A nanobody against a pyrophosphokinase from Bacteroides graminisolvens

A protein surface that mixes methionines and small aliphatic groups with amides and carboxylates sets a binder two tasks: to cover the nonpolar atoms, and to leave the polar ones with either water or a hydrogen-bonding partner. Such a site lay on 2-amino-4-hydroxy-6-hydroxymethyldihydropteridine pyrophosphokinase from Bacteroides graminisolvens, here paired with a 115-residue nanobody. Every structure and every effect on binding was computed, and none was measured.

Target sequence: MNTCIICLGSNDGREQNLQLARERLTEIYPSVRFSEAYLTAAEGLQNPSPFLNQVAVVHTRQTAHEVRATLKELEREAGRLPAHKQLEVIKLDADLLQFNDRVLKPADMQRSYVQRGMAQVMTNE

Starting nanobody: QLQLVESGGGLVQAGGSMRLSCAASRNTTYIFMGWHRQAPGKQRELVAKIYFSITDYADSVKGRFTISRDNTKNTVYLQMNSLKVEDTAVYYCAARPALWRWDYWGQGTQVTVSS

In silico complex, binder last:
Amino acid sequence: MNTCIICLGSNDGREQNLQLARERLTEIYPSVRFSEAYLTAAEGLQNPSPFLNQVAVVHTRQTAHEVRATLKELEREAGRLPAHKQLEVIKLDADLLQFNDRVLKPADMQRSYVQRGMAQVMTNE
Amino acid sequence: QLQLVESGGGLVQAGGSMRLSCAASRNTTYIFMGWHRQAPGKQRELVAKIYFSITDYADSVKGRFTISRDNTKNTVYLQMNSLKVEDTAVYYCAARPALWRWDYWGQGTQVTVSS
Repeated sequence: MNTCIICLGSNDGREQNLQLARERLTEIYPSVRFSEAYLTAAEGLQNPSPFLNQVAVVHTRQTAHEVRATLKELEREAGRLPAHKQLEVIKLDADLLQFNDRVLKPADMQRSYVQRGMAQVMTNE
Repeated sequence: QLQLVESGGGLVQAGGSMRLSCAASRNTTYIFMGWHRQAPGKQRELVAKIYFSITDYADSVKGRFTISRDNTKNTVYLQMNSLKVEDTAVYYCAARPALWRWDYWGQGTQVTVSS
């Protein structure tokens, strides 16, 4: 079994798109656990819309590549379009941050909401 | 491949203070680190844990013990103040890189609190 840390984020339709993501991840990965969601200010963007962020932990037999593919399909289901990138509209980001002992996104791991979410999903064990 | 070495244990009088250190063989920045203790005839219990700057403590040590770390030295500390006889135990440093269990352990350091 592989342990995966995922970060969900949205600055457009935030609550609806995170709810969609939670429901879909629960269907795909019954073991999934979620942190609280954290509202954060946009950083490095011209679009000032705040992000709603949430950390998830899943256990799966999938490889990291297969998990990333699943997360990309989830982003498409939330209505992510290429034009949204220029407008800085993020209906849903779903990123694989860590796969077992491998930290795949070290810059993201430095963000306080990721650290708090990680601590929260691991505290209940 | 992660090695943990505790130091700083010994004999201390009740009400005293002691600081334990745990040196790690490699960077532990993204890893939950913790101190556990085991008194004779008792089960091992988590005392304190740290992840980045986020800390958590067993109720029995809250306000008396402080966990901290120095990432430049790959070292985690446990500052123990207002020590009680019931704090007498072997203290173990542990690491939780697999996110669901403590996989790496030090050899332990004895802390004895005399009345």

Numbering ran sequentially along each chain, without an antibody scheme. In the starting model, the binder's Tyr30 and Phe32 in CDR1 and Tyr51, Phe52 and Ile54 in CDR2 covered a largely helical stretch of the target from Val103 to Met122. The binder's Leu99, in CDR3, reached across to a target strand. Each mutant was made from the best nanobody so far, called the baseline, and compared with it.

The mutant combining p.Tyr51Leu and p.Leu99Phe looked like a worse binder than the baseline in the prediction. Tyr51 had rested against the target's helical Gln115 and Met118, while Leu99 lay among target Thr3, Ile5, Met118 and Met122. Losing one ring may have uncovered the helix, or adding the other may have caused crowding, but the mutant could not be placed reliably enough to tell.

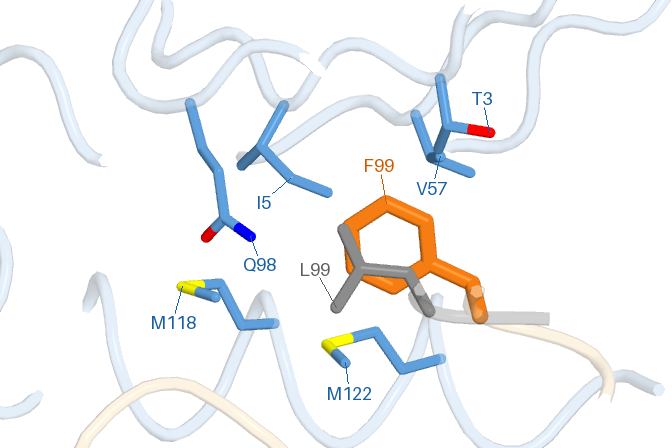
The p.Leu99Phe edit near target Thr3, Ile5, Met118 and Met122, with the old side chain gray, the new one orange and target residues blue. In every panel, a dashed line is a polar contact in that particular model; the text goes by what most predictions agree on, which may be fewer bonds.

With p.Lys49Tyr and p.Leu99Gln, the nanobody was predicted to grip the target less well. Lys49, in CDR2, had only grazed target Met122 and Thr123. Glutamine brought an amide to the largely nonpolar surroundings of Leu99, a plausible cost, although no dependable complex emerged and either edit could have been responsible.

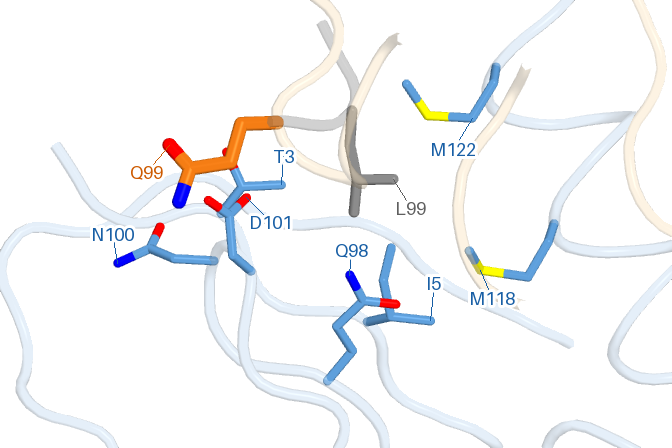
The p.Leu99Gln edit, laid onto the baseline pose, near target Thr3, Ile5, Met118 and Met122.

On its own, p.Lys49Phe hindered predicted binding. The lysine's marginal contact with target Met122 and Thr123 did not explain this, and the mutant's position was uncertain. A flexible, charged chain may have suited this edge of the helix better than a rigid ring, which could also apply to the preceding tyrosine.

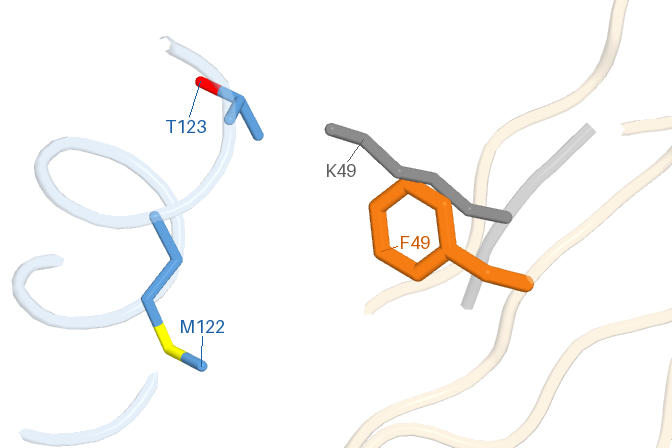
The p.Lys49Phe edit beside target Met122 and Thr123.

The mutant carrying p.Ile54Val and p.Leu99Ser was modelled as a poorer binder than the baseline. Ile54 had leaned on target Gln115, Arg116 and Ala119, and Leu99 had spanned strand and helix. Both edits removed hydrocarbon from the interface, but without a trustworthy pose their effects could not be traced.

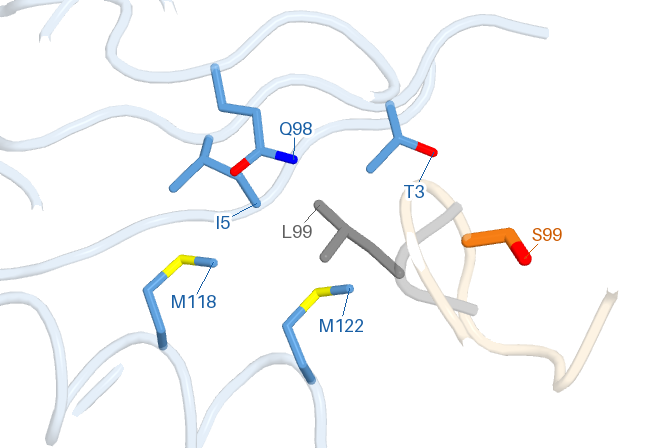
The p.Leu99Ser edit among target Thr3, Ile5, Met118 and Met122.

With p.Tyr30Arg and p.Pro97Leu, the computed grip weakened. Tyr30 had covered target Val103, Pro106 and Met109 and hydrogen-bonded to Gln110, whereas Pro97 in CDR3 merely skirted target Gln98, Asn100 and Asp101. Arginine is a poor substitute for a ring on a nonpolar patch, and replacing proline loosens a loop. Either might have mattered, and the new contacts were unresolved.

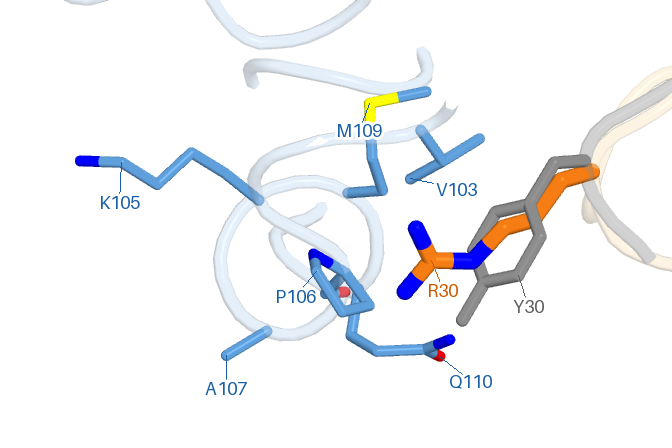
The p.Tyr30Arg edit, superimposed on the baseline pose, near target Val103, Pro106, Met109 and Gln110.

The single edit p.Tyr51His was predicted to hinder binding. Tyrosine's contacts with target Gln115 and Met118 gave way to an ill-defined complex. Histidine is also aromatic, but smaller and more polar, so the helix seemed to need the broader face of tyrosine or perhaps its hydroxyl.

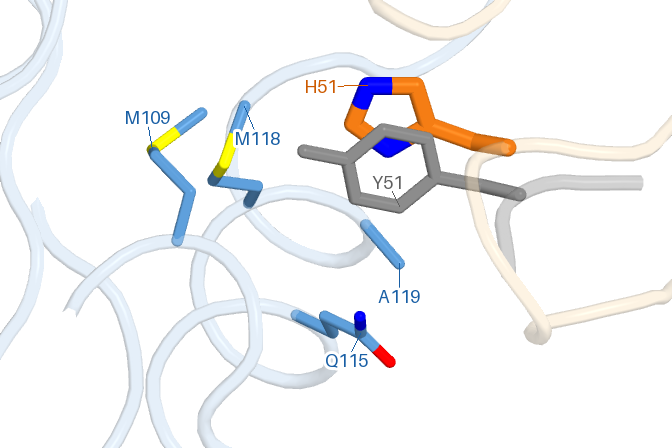
The p.Tyr51His edit beside target Met109, Gln115, Met118 and Ala119.

The mutant with p.Ile31Tyr and p.Ile54Val looked like neither a better nor a worse binder in the model. Position 31, in CDR1, made no lasting target contact with either side chain. Valine, branched like isoleucine but one carbon smaller, still reached target Gln115, Arg116 and Ala119. Neither edit was retained.

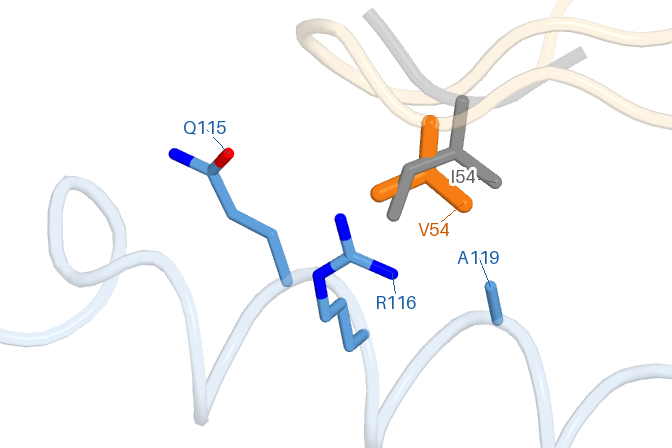
The p.Ile54Val edit beside target Gln115, Arg116 and Ala119.

With p.Ala98Arg and p.Trp100Lys in CDR3, the nanobody was expected to hold the target less firmly. Ala98 had lightly touched target Thr3 and Asp101, and Trp100 had brushed target Thr3, His59 and Glu125. Nearby carboxylates might seem to invite positive charges, yet no convincing pose formed. Added bulk at one position or the missing indole at the other may have outweighed any attraction.

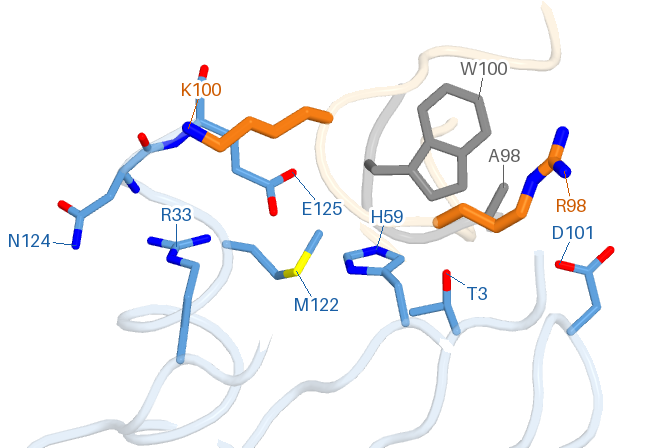
The p.Ala98Arg and p.Trp100Lys edits, laid onto the baseline pose, near target Thr3, His59, Asp101 and Glu125.

Together, p.Tyr51Ile and p.Ile54Trp hindered modelled binding. The original pair had shared the target helix from Gln115 to Ala119, and their replacements could not be located with confidence. A ring at binder position 54 apparently did not make up for one removed from 51, and tryptophan may itself have been too large.

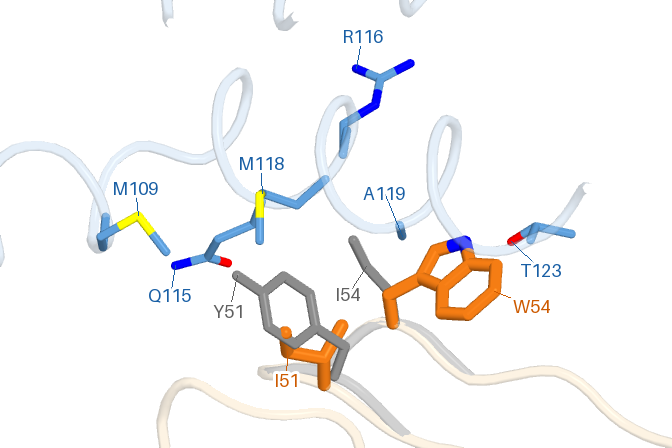
The p.Tyr51Ile and p.Ile54Trp edits, superimposed on the baseline pose, near target Gln115, Arg116, Met118 and Ala119.

The p.Ala98Ser mutant was predicted to be a worse binder than the baseline. It added only a hydroxyl, yet left the binding geometry uncertain. Alanine's faint contacts with target Thr3 and Asp101 offered no clear explanation.

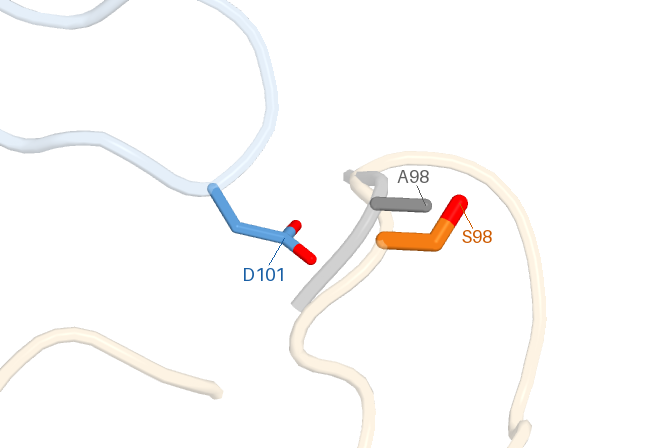
The p.Ala98Ser edit beside target Asp101.

With p.Ile31Phe, the nanobody gripped the target better in the prediction, and this mutant became the baseline. Neither isoleucine nor phenylalanine touched the target consistently, so direct contact did not account for the gain. The ring may have helped to arrange CDR1, where its neighbours Tyr30 and Phe32 both met the target.

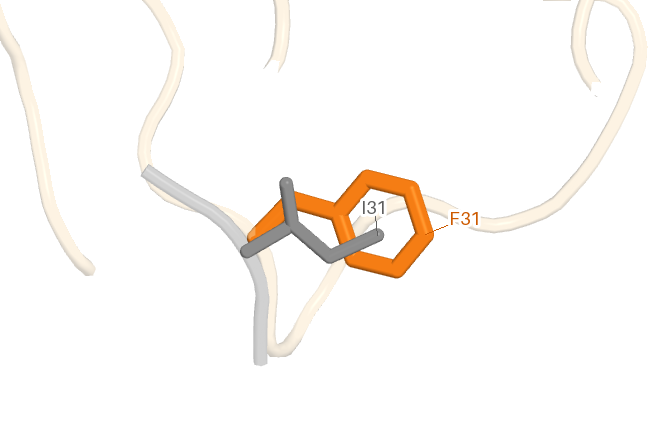
The p.Ile31Phe edit, with no target residue close enough to be drawn.

Made alone on this new baseline, p.Ile54Val hindered predicted binding. Isoleucine had reached target Gln115, Arg116 and Ala119, whereas valine kept only Ala119, suggesting that the extra carbon helped to span the helix. Valine had kept these contacts in the earlier neutral pairing with p.Ile31Tyr, so its cost may have depended on the background or been offset there.

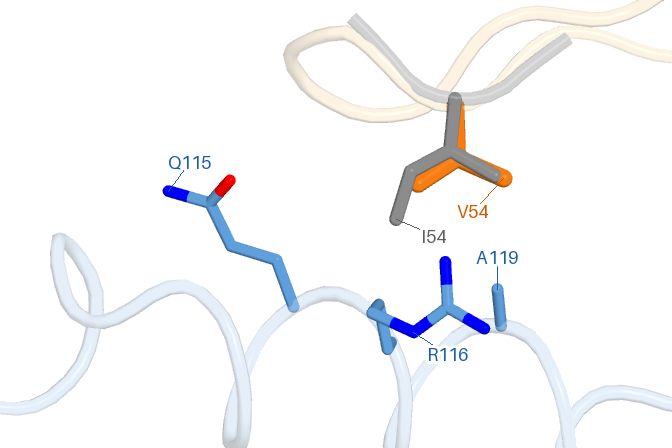
The p.Ile54Val edit with target Gln115, Arg116 and Ala119.

The p.Phe32Tyr mutant came out as a weaker predicted binder than the baseline. Phe32 had sat on target Met118, Ala119 and Met122, whose side chains offer a hydroxyl little in exchange for the water it sheds. That penalty was a likely cause, although the model gave no firm placement for the tyrosine.

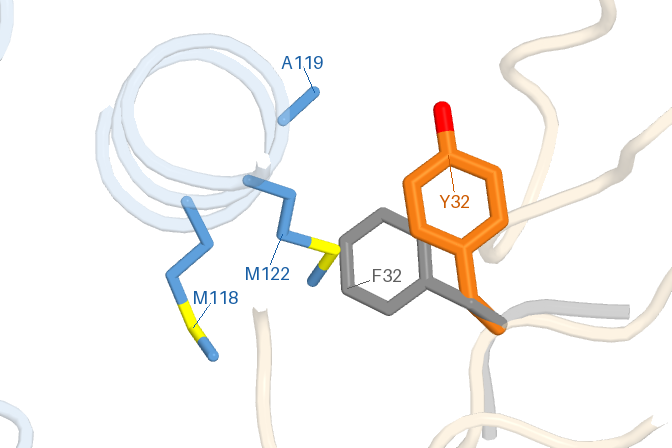
The p.Phe32Tyr edit beside target Met118, Ala119 and Met122.

With p.Pro97Ser and p.Leu99Ser, the modelled grip improved, and both edits joined Phe31 in the baseline. Where proline had only skimmed target Gln98 and Asp101, Ser97 hydrogen-bonded to both, and the binder's Ala98 settled against target Thr3. Leu99 had by now retained only a glancing contact with target Met122, which serine preserved. The new hydrogen bonds were a plausible source of the gain, though neither edit was tested alone. The leucine's diminished role might explain why p.Leu99Ser was acceptable here after appearing in a poorer mutant earlier.

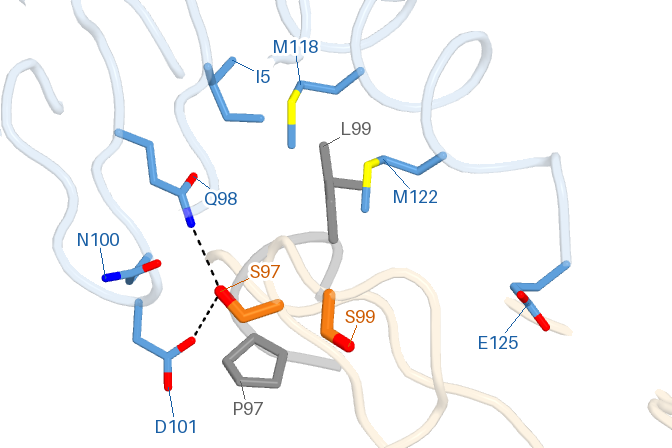
The p.Pro97Ser and p.Leu99Ser edits near target Gln98, Asp101 and Met122.

Combining p.Tyr30His with p.Phe32Leu greatly hindered predicted binding. Tyr30 had covered target Val103 and Met109, and Phe32 had covered target Met118, Ala119 and Met122. The mutant had no reliable pose. Shrinking both side chains probably weakened two nonpolar contact patches at once, in unknown proportions.

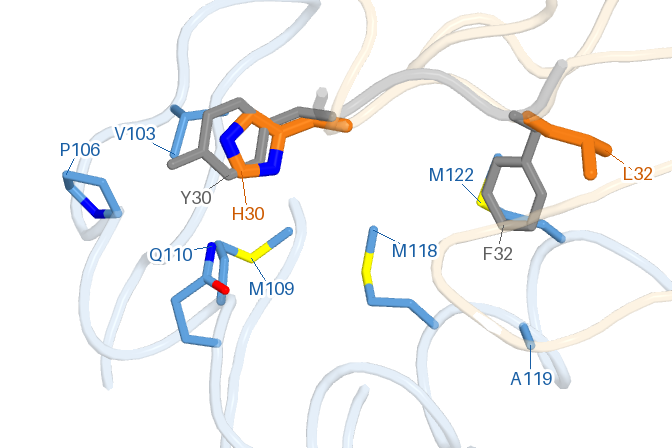
The p.Tyr30His and p.Phe32Leu edits near target Val103, Met109, Met118 and Met122.

The p.Phe52His mutant looked like a far worse binder in the calculation. Phe52 had lain against target Gln115, and histidine left the complex poorly defined. So modest a contact did not readily explain so large a loss, but the nonpolar ring may also have supported the shape of CDR2.

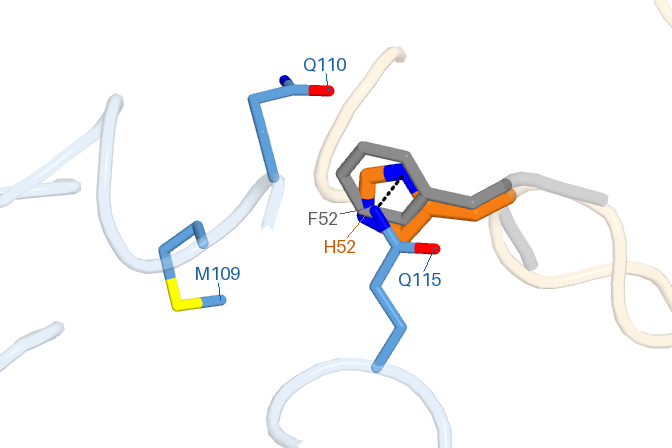
The p.Phe52His edit near target Met109, Gln110 and Gln115.

With p.Phe52Val and p.Ser99Gly, the nanobody was predicted to grip far less well. Valine removed the ring that met target Gln115, while glycine removed a side chain that scarcely reached target Met122. No credible arrangement was found. The preceding mutant pointed to the loss of Phe52, although glycine could also have made CDR3 too flexible.

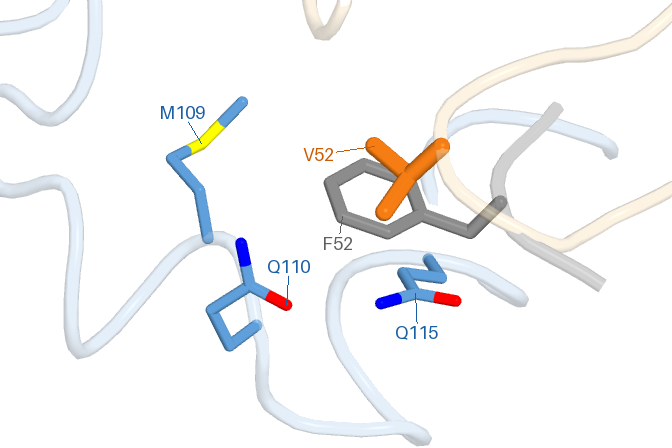
The p.Phe52Val edit near target Met109, Gln110 and Gln115.

The CDR3 edit p.Arg96Thr greatly helped predicted binding and was kept. Arginine had lain against target Met122 and Glu125 and hydrogen-bonded to the Met122 backbone, whereas threonine made no persistent contact. The binder's Lys49 now bonded to that backbone, and its Phe31 met target Asp101. Meanwhile Ser97 lost its bond to target Gln98, and Ala98 left target Thr3. The long arginine, despite its own contacts, may have kept the rest of the nanobody from a better fit.

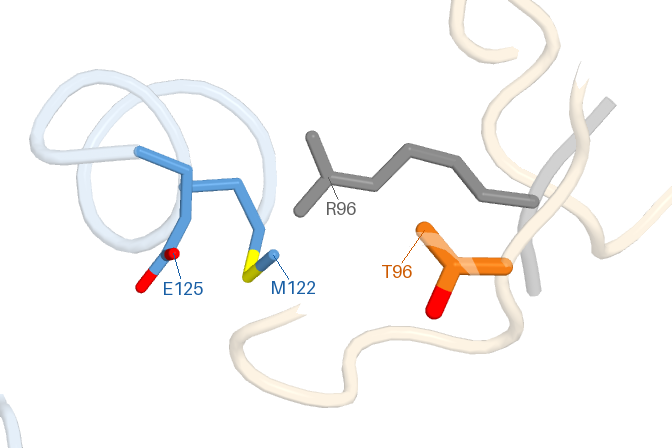
The p.Arg96Thr edit beside target Met122 and Glu125.

The best design of the series therefore carried p.Ile31Phe, p.Arg96Thr, p.Pro97Ser and p.Leu99Ser. It was predicted to bind far better than the start, with a confidently modelled interface.

Final nanobody: QLQLVESGGGLVQAGGSMRLSCAASRNTTYFFMGWHRQAPGKQRELVAKIYFSITDYADSVKGRFTISRDNTKNTVYLQMNSLKVEDTAVYYCAATSASWRWDYWGQGTQVTVSS

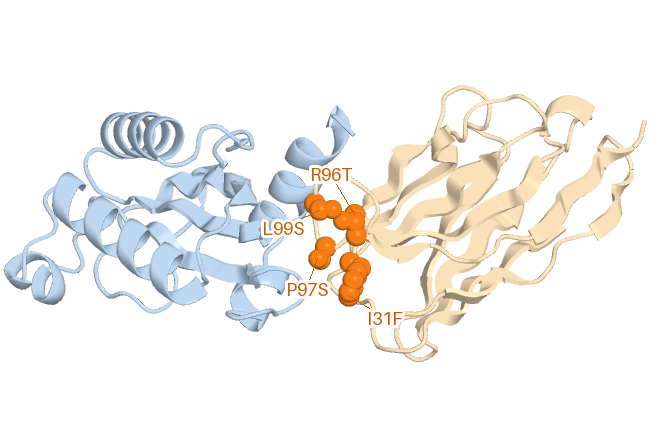
The whole final complex, with the target pale blue, the binder pale orange and the side chains that differ from the start as orange spheres.

On the target's helices and the adjoining loop, the predictions favored broad, mostly nonpolar side chains. The binder's Tyr30 covered target Val103 and Met109, and Phe32 covered target Met118, Ala119 and Met122. The binder's Tyr51, Phe52 and Ile54 gathered around target Gln115. Even conservative single edits were disfavored here: a hydroxyl on Phe32, valine for Ile54, and histidine for Tyr51 or, most severely, Phe52.

At the polar margin, the predictions favored well-placed hydrogen-bond donors. In the final model, target Asp101 formed a salt bridge with the binder's Arg26, accepted hydrogen bonds from its Ser97 and Tyr104, and lay against its Phe31. The binder's Lys49 bonded to the target backbone at Met122, while Ala98 met target Ile5 and Trp100 rested on target Arg33, His59 and Glu125. Mutants with a ring at binder position 49, serine at 98, or positive charges at both 98 and 100 fared worse. Overall, the predictions favored keeping the aromatic contacts of CDR1 and CDR2, with phenylalanine at 31 and small polar residues at 96, 97 and 99, the last two supported only as a pair.